# Varying a nanobody against PilZ

The target is PilZ, a type IV pilus assembly protein from Pseudomonadota; the sequence used may be a single domain of it. Every structure and effect described here is predicted, and nothing rests on measured binding.

Target sequence: MEPIKISFSLADRAALHNHYLPMVKGGGLFVPTKEALNFGDRVQVQVELLSEKQKAAVPGRVVWITPGGAIRSLAQGVGIQIIGEHQPRIQQYFEGLLGDNLLQAPPRACY

Starting nanobody (VHH): EVQLVESGGGLVQAGGSLRLSCVASGITVRDSQLAWYRQPPGNERDWVATILGSTTDYADSVKGRFTVSRDNAKNTLYLQMNSLEPEDTATYYCWDLFDRIWGQGTLVTVSS

This is the structural model for those sequences.
């Protein structure tokens, strides 16, 4: 089954932080989109990180659909779980860019 | 140490073809997300193409003319460039997203 390609841009690392979902197993991304997607859909997300002048390809699976919450018309999108053979390296790439925000998980590193 | 070394650039007439190579060491190209970027004279570095696993993607300006591929046995990334236009003149860079390493670049000049 061929994955659905979706693209979006993030201005900087702060925007990446607002879209990165560390609570998702293996890491995740919130992707603003009005595409008609379903739970479990396989996607390939092309993330443009404008401040880094980089594009990252992220194989993923839709794990939730957000109808917008408090800002429904502006926050429509999907949460994706990073998947595939390269998932650990993709997770490390994003978490490396976020750097100091990994301190939110130090209790696991403090054994 | 991770290193990426591009080669294959040169002077070519419009309508011509070139194949660029990016030889990697310190990583296995199969295990990374690799890309080609280009920097036209006096301009910013622009994304050209990405390869991850069997999946490829291209900038609209090169779609149908350029093909990214890799040879895992030679640990090498390729960019086949066909139907070259003067606007393709740039220094071409290989990029390893996961290790955040650039190559040194190879210059492509397309004459009209």
């Amino acid at each position: 089954m061929e994955p659905i390609k979706i693209s979006f841009s993030l201005a900087d690392r702060a925007a990446l932080h607002n879209h990165y979902l560390p609570m998702v197993k293996g890491g995740g991304l919130f992707v603003p989109t009005k595409e008609a997607l379903n739970f479990g859909d396989r996607v390939q997300v092309q993330v443009e990180l404008l401040s880094e002048k980089q594009k990252a390809a992220v194989p993923g699976r839709v794990v939730w659909i957000t109808p917008g919450g408090a800002i429904r018309s502006l926050a429509q999108g999907v949460g994706i779980q990073i998947i595939g053979e390269h998932q650990p390296r993709i997770q490390q790439y994003f978490e490396g860019l976020l750097g100091d925000n990994l301190l939110q998980a130090p209790p696991r590193a403090c054994y | 140490e991770v290193q990426l070394v591009e080669s294959g650039g040169g002077l070519v007439q419009a309508g011509g073809s070139l194949r660029l190579s990016c030889v990697a060491s310190g990583i296995t190209v199969r295990d990374s997300q690799l890309a080609w970027y280009r920097q036209p004279p006096g301009n910013e570095r622009d994304w050209v193409a990405t390869i991850l696993g069997s999946t490829t993607d291209y900038a609209d300006s090169v779609k149908g003319r350029f093909t990214v591929s890799r040879d895992n046995a030679k640990n090498t990334l390729y960019l086949q460039m066909n139907s070259l236009e003067p606007e393709d003149t740039a220094t071409y860079y290989c990029w390893d997203l996961f290790d955040r390493i650039w190559g040194q670049g190879t210059l492509v000049t397309v004459s009209s």

Residues are numbered sequentially along each chain, not by an antibody scheme. All changes are in the binder.

The starting design sits across the target's strands and an adjoining helix. On the strands, binder Q33 and Y37 hydrogen-bond to the backbone of target A57 and K55, while binder W47, T55 and W95 lie against target K55, Q44 and Q54, respectively. Binder L52, in CDR2, meets target A57, P59 and H86. CDR3 residues 97 to 100 face the helix carrying target R89, I90, Y93 and L97. In CDR1, binder R30 pairs with target E85, with binder D31 close to the same negative charge.

## 1. F98→S

F98, in CDR3, rests against target H86, R89 and I90. With serine there, predicted binding is greatly reduced. The variant cannot be placed reliably, probably because a small polar side chain cannot replace the ring's broad nonpolar surface.

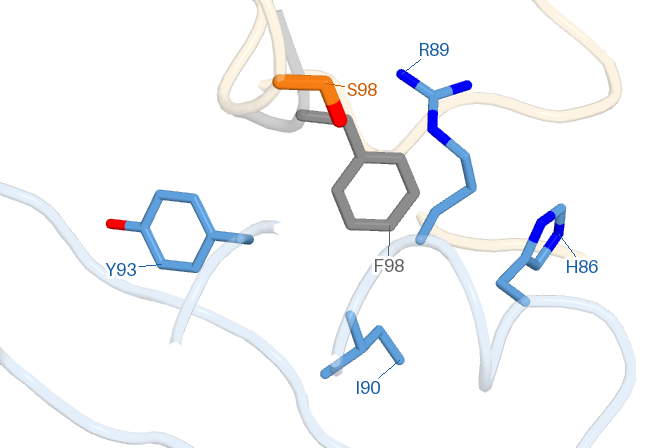
F98→S laid onto the earlier pose, with the old side chain gray, the new one orange, and target H86, R89, I90 and Y93 blue. Dashes in these pictures mark polar contacts in a single prediction; the text counts only contacts that most of the models share.

## 2. R30→K, D99→E, R100→F

Binder R30 and D99 form salt bridges with target E85 and R89, respectively. Binder R100 lies on target Y93 and L97, near the like charge of target R13. Computed binding goes down sharply, and the pose is uncertain. Two changes keep their charge but alter reach, while the third removes a charge; any could be responsible.

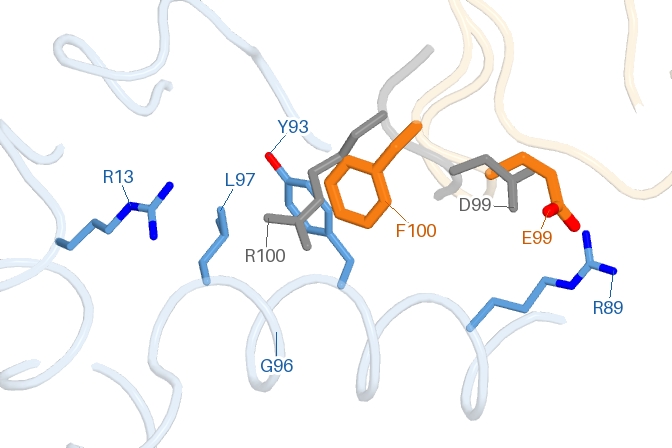
R100→F and D99→E beside target R13, R89, Y93 and L97.

## 3. L97→F, F98→L, D99→R

Binder L97 touches target A56 and Y93, F98 touches target H86, R89 and I90, and D99 pairs with target R89. This variant is far less likely to bind, by the model. No dependable pose emerges. Swapping the hydrophobic shapes may spoil their fit, and the new arginine could repel target R89.

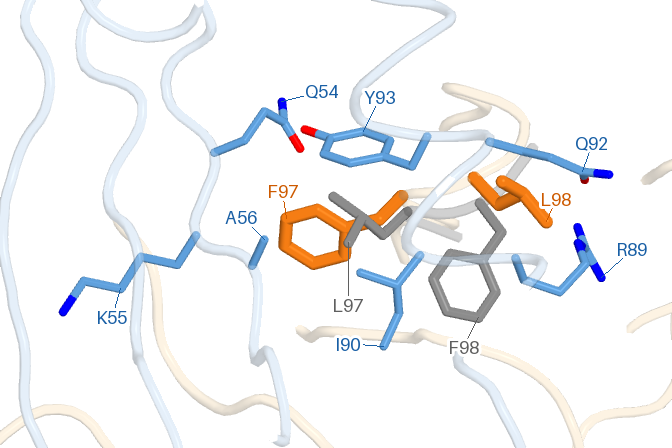
L97→F and F98→L on the earlier pose, with target A56, R89, I90 and Y93.

## 4. Q33→M, W95→Q, R100→K

Q33, in CDR1, contacts target A56 and A57 and bonds to the latter's backbone. Binder W95 leans on target Q54, and R100 on target Y93 and L97. Predicted binding is improved, and all three changes carry forward into the best design so far.

Binder M33 keeps the contact with target A56 but lacks the hydrogen bond, and Q95 only grazes target K53 and Q54. Binder K100 makes a salt bridge with target E52, still near R13. Elsewhere, binder T50 gains a hydrogen bond to the backbone of target K55, and T56 a backbone hydrogen bond to target Q44. Binder L52 trades target A57 and P59 for I90, and F98 leaves target H86. The gain may come from this resettling, though no single change can be credited.

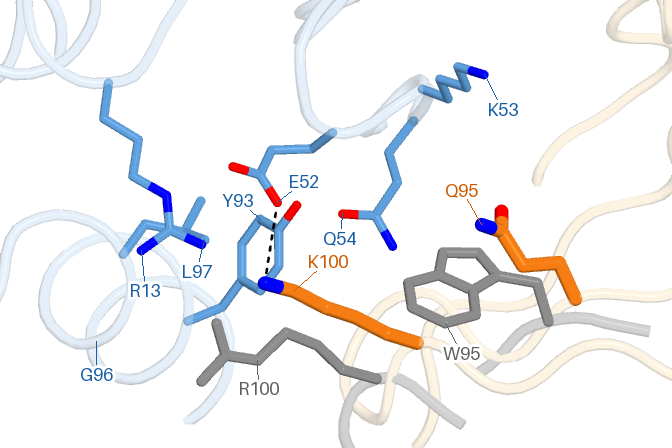
R100→K and W95→Q near target R13, E52, K53, Q54 and Y93.

## 5. M33→I, G53→F, D57→Y

Binder M33 sits on target A56. In CDR2, G53 brushes target H86 and D57 hydrogen-bonds to target Q46. Together the changes are predicted to impair binding severely. The new contacts are unresolved, but two added rings and a branched side chain could crowd the interface.

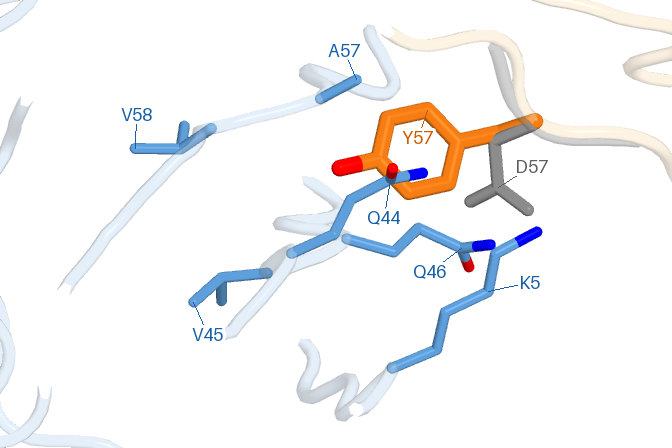
D57→Y overlaid on the earlier pose, near target K5, Q44, Q46 and A57.

## 6. M33→F, T56→H, F98→E

Binder M33 contacts target A56, T56 has a backbone hydrogen bond to target Q44, and F98 now lies against target R89, I90 and Y93. Computed binding goes far down, with no trustworthy placement. Glutamate might seem a partner for target R89, but it is a poor match for the nonpolar surfaces alongside. The other changes may also contribute.

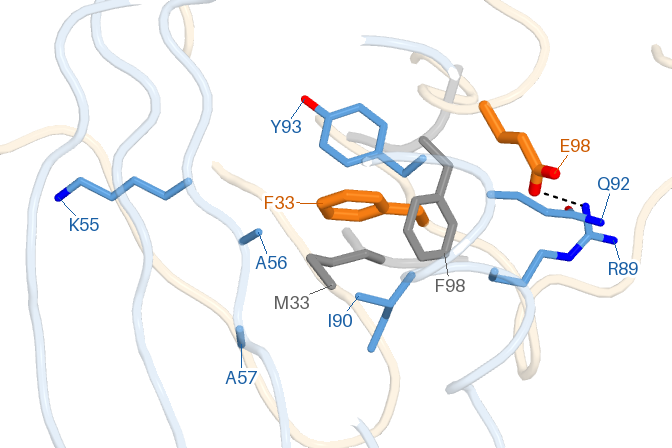
F98→E and M33→F with target A56, R89, I90 and Y93.

## 7. T50→Y, T55→Y, L97→Y

Binder T50 bonds to the backbone of target K55 and touches A57, while T55 rests on target Q44. Binder L97 nestles among target Q54, A56 and Y93, with a backbone hydrogen bond to Q54. By the model, the variant is much less likely to bind. Its position is unclear; the tyrosines may be too large for sites that already fit closely.

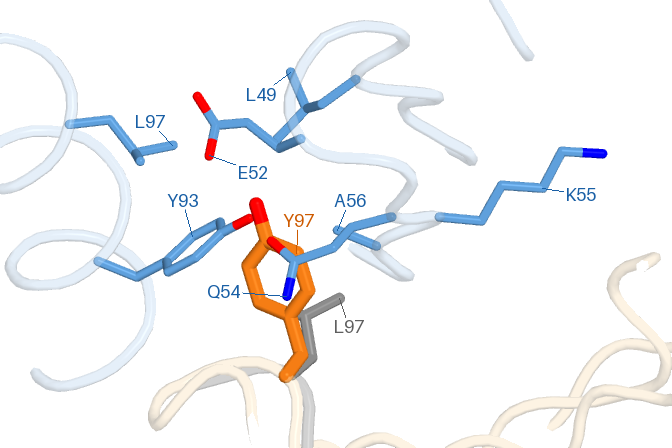
L97→Y on the earlier pose, among target E52, Q54, A56 and Y93.

## 8. L97→G

This change removes the binder side chain that lies against target Q54, A56 and Y93. Predicted binding is strongly reduced. Glycine retains the backbone hydrogen bond to target Q54, but the packing disappears, and binder T50 loses its bond to target K55. The leucine appears to fill the space between strand and helix, and glycine may also loosen CDR3.

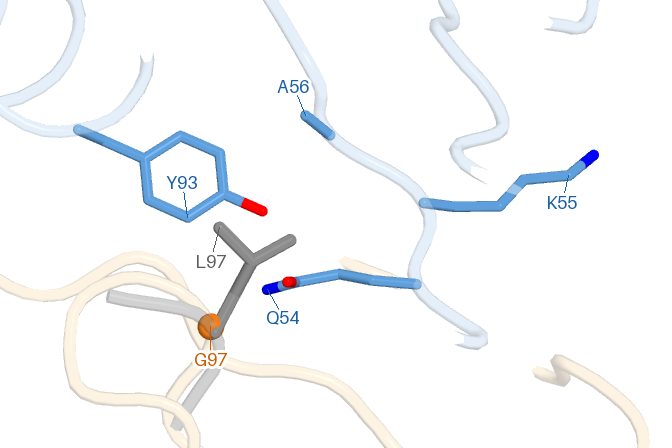
L97→G beside target Q54, K55, A56 and Y93.

## 9. G53→P, T55→F, K100→I

Binder G53 lightly contacts target H86, T55 meets target Q44, and K100 pairs with target E52 near R13. Computed binding goes down steeply, leaving no clear arrangement. Proline may strain CDR2, phenylalanine adds bulk, and isoleucine cannot form a salt bridge, but these effects are not separated.

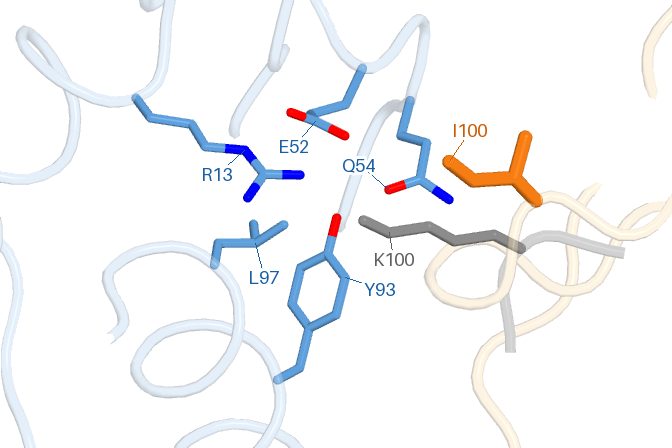
K100→I laid onto the earlier pose, with target R13, E52, Y93 and L97.

## 10. F98→Q

Glutamine replaces the binder ring that covers target R89, I90 and Y93. The change is predicted to impair binding greatly, and no pose is convincing. Glutamine is longer than serine yet also fares badly, suggesting that reach does not substitute for a flat, hydrophobic face.

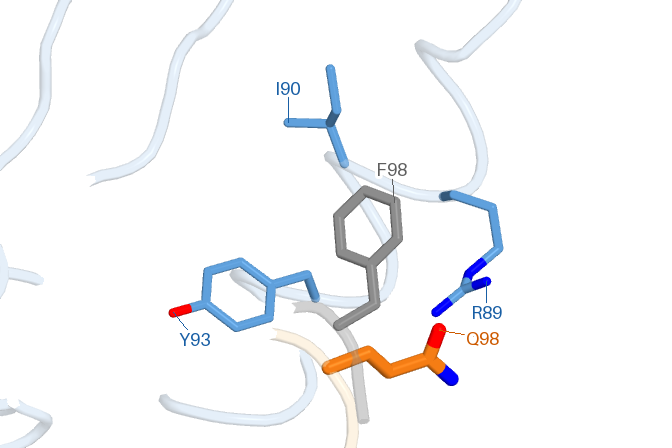
F98→Q on the earlier pose, against target R89, I90 and Y93.

## 11. T56→S, D57→N, D99→G

Binder T56 makes a backbone hydrogen bond to target Q44, D57 bonds to target Q46, and D99 no longer has a consistent partner. Predicted binding is much reduced, and the placement is unreliable. The old contacts do not readily explain this, since both bonds could in principle survive. Added loop flexibility or lost negative charge might matter.

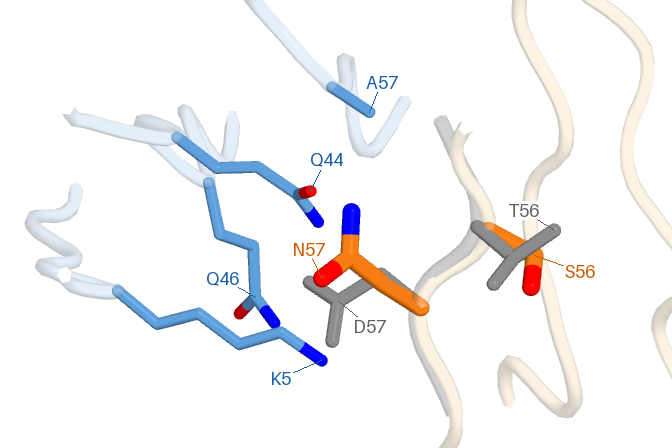
D57→N and T56→S overlaid on the earlier pose, near target K5, Q44 and Q46.

## 12. F98→V

Valine takes the place of binder F98 against target R89, I90 and Y93. The variant is far less likely to bind, by the model, and finds no definite position. Hydrophobicity alone seems insufficient: valine is probably too short to span this patch.

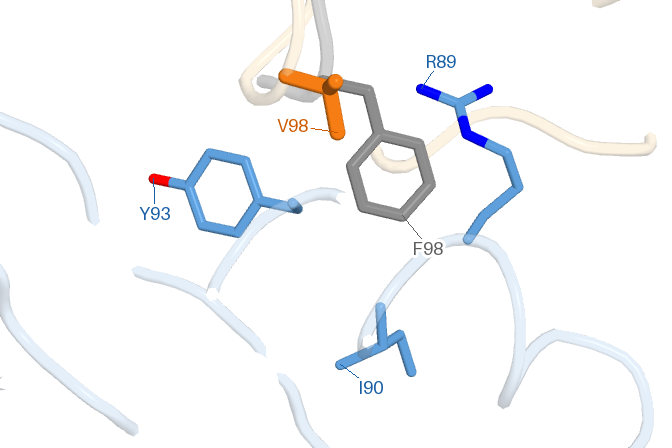
F98→V on the earlier pose, facing target R89, I90 and Y93.

## 13. D57→S

Binder D57 hydrogen-bonds to Q46 on a target strand. With serine, computed binding goes down. S57 still bonds to target Q46, and binder R30 gains a backbone hydrogen bond to target H86, so the contacts do not account for the loss. One possibility is that aspartate's charge suits nearby target K5.

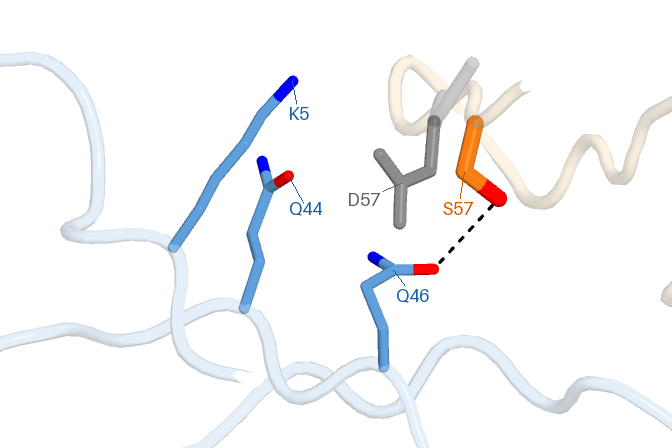
D57→S with target K5, Q44 and Q46.

## 14. D31→Y, T50→V, L97→R

Binder D31 skims target H86 and R89, T50 bonds to the backbone of target K55, and L97 fits against target Q54, A56 and Y93. A large reduction in predicted binding follows, without a settled pose. Valine lacks threonine's hydrogen-bonding hydroxyl, and arginine would bring charge into a largely nonpolar site. Either could hurt, as could the bulk of Y31.

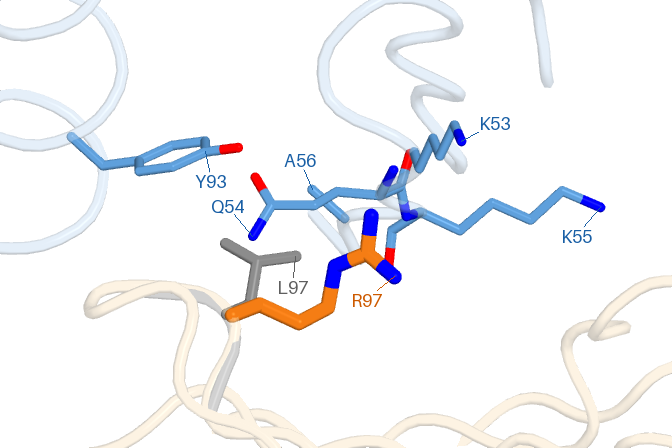
L97→R laid onto the earlier pose, beside target Q54, A56 and Y93.

## 15. K100→R

Binder K100 forms a salt bridge with target E52 and sits near target R13; this change restores the starting residue. It is predicted to improve binding, and the variant becomes the best design so far.

R100 gives up the salt bridge and remains near target R13, but rests against target L97. Binder Q95 also gains a hydrogen bond to the backbone of target K53. These contacts plausibly outweigh the lost charge pair. The result implies that the gain in variant 4 comes from the changes at 33 and 95, despite the lysine.

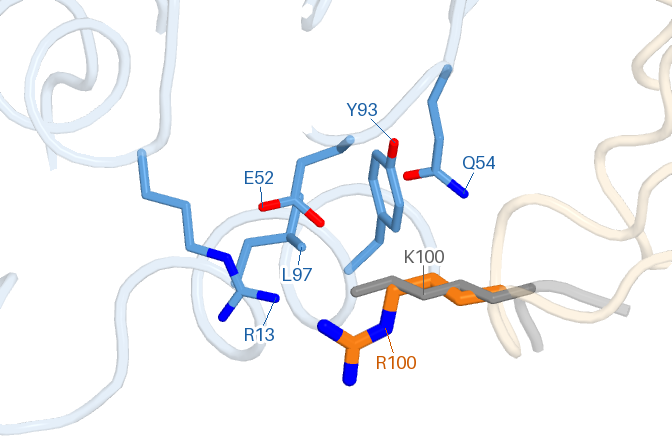
K100→R near target R13, E52, Y93 and L97.

## 16. L52→Y, D96→S, F98→E

Binder L52 lies on target H86 and I90, D96 has only a glancing contact with target Q54, and F98 covers target R89, I90 and Y93. Computed binding goes down heavily, and the new contacts cannot be assigned. Given the single changes at 98, losing that ring may be enough, which leaves the other two changes hard to judge.

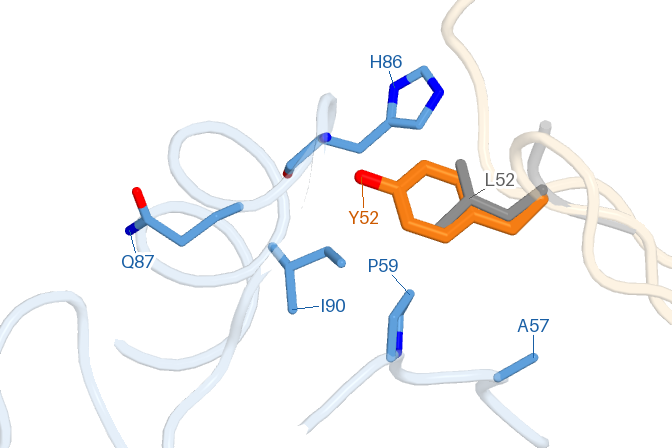
L52→Y on the earlier pose, with target A57, P59, H86 and I90.

## 17. R30→L, L52→Y, G53→R

Binder R30 pairs with target E85, L52 contacts target H86 and I90, and G53 just reaches target H86. By the model, this combination is much less likely to bind. Its pose is undetermined. Leucine cannot keep the salt bridge, and two larger CDR2 side chains may crowd the target loop.

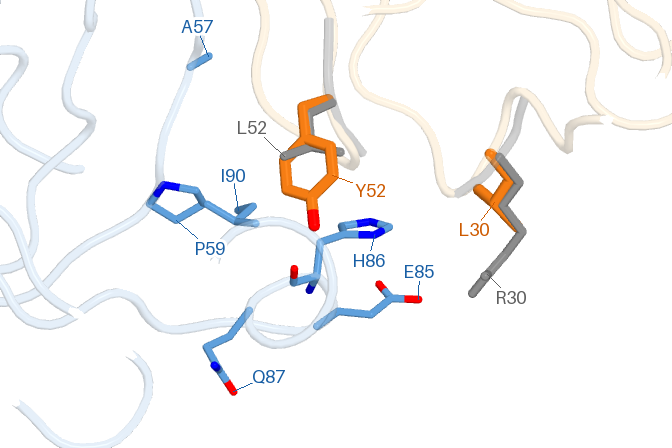
L52→Y and R30→L overlaid on the earlier pose, near target P59, E85, H86 and I90.

## The resulting design

The best design overall is variant 15: EVQLVESGGGLVQAGGSLRLSCVASGITVRDSMLAWYRQPPGNERDWVATILGSTTDYADSVKGRFTVSRDNAKNTLYLQMNSLEPEDTATYYCQDLFDRIWGQGTLVTVSS

It differs from the start by Q33→M and W95→Q, which are never tested apart. Its predicted binding is greatly improved over the start, with moderate confidence in the modelled interface.

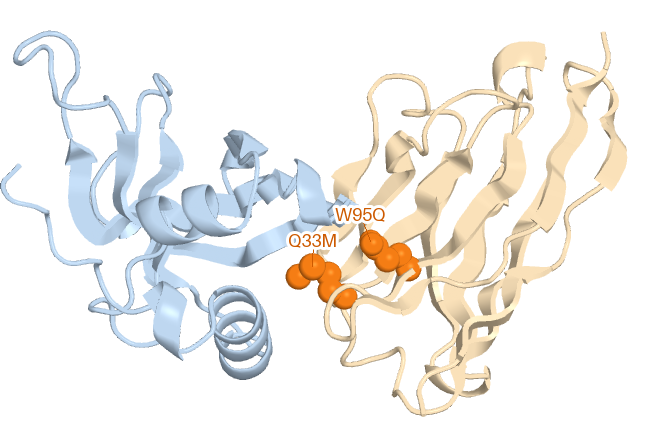
The whole final complex, with the target pale blue, the binder pale orange, and the side chains changed by Q33→M and W95→Q as orange spheres.

## What PilZ wants from a binder

The predictions favor a hydrophobic center in CDR3, with phenylalanine at 98 against target R89, I90 and Y93, and leucine at 97 against target Q54 and A56. They prefer arginine to lysine at binder 100, beside target L97, and aspartate to serine at binder 57, beside target Q46. Single changes support each of these preferences.

Along the strands, they favor the pairing of binder M33, on target A56, with Q95, which joins binder Y37 and T50 in hydrogen-bonding to the backbone at target K53 and K55. The best design also keeps binder L52 on target H86 and I90, and binder R30 paired with target E85, though neither is changed alone.

The predictions argue against small or polar replacements for binder F98 and against removing the side chain of binder L97. Less certainly, because such changes only come in combinations, they disfavor bulky additions to CDR2 at 50, 52, 53, 55 and 57.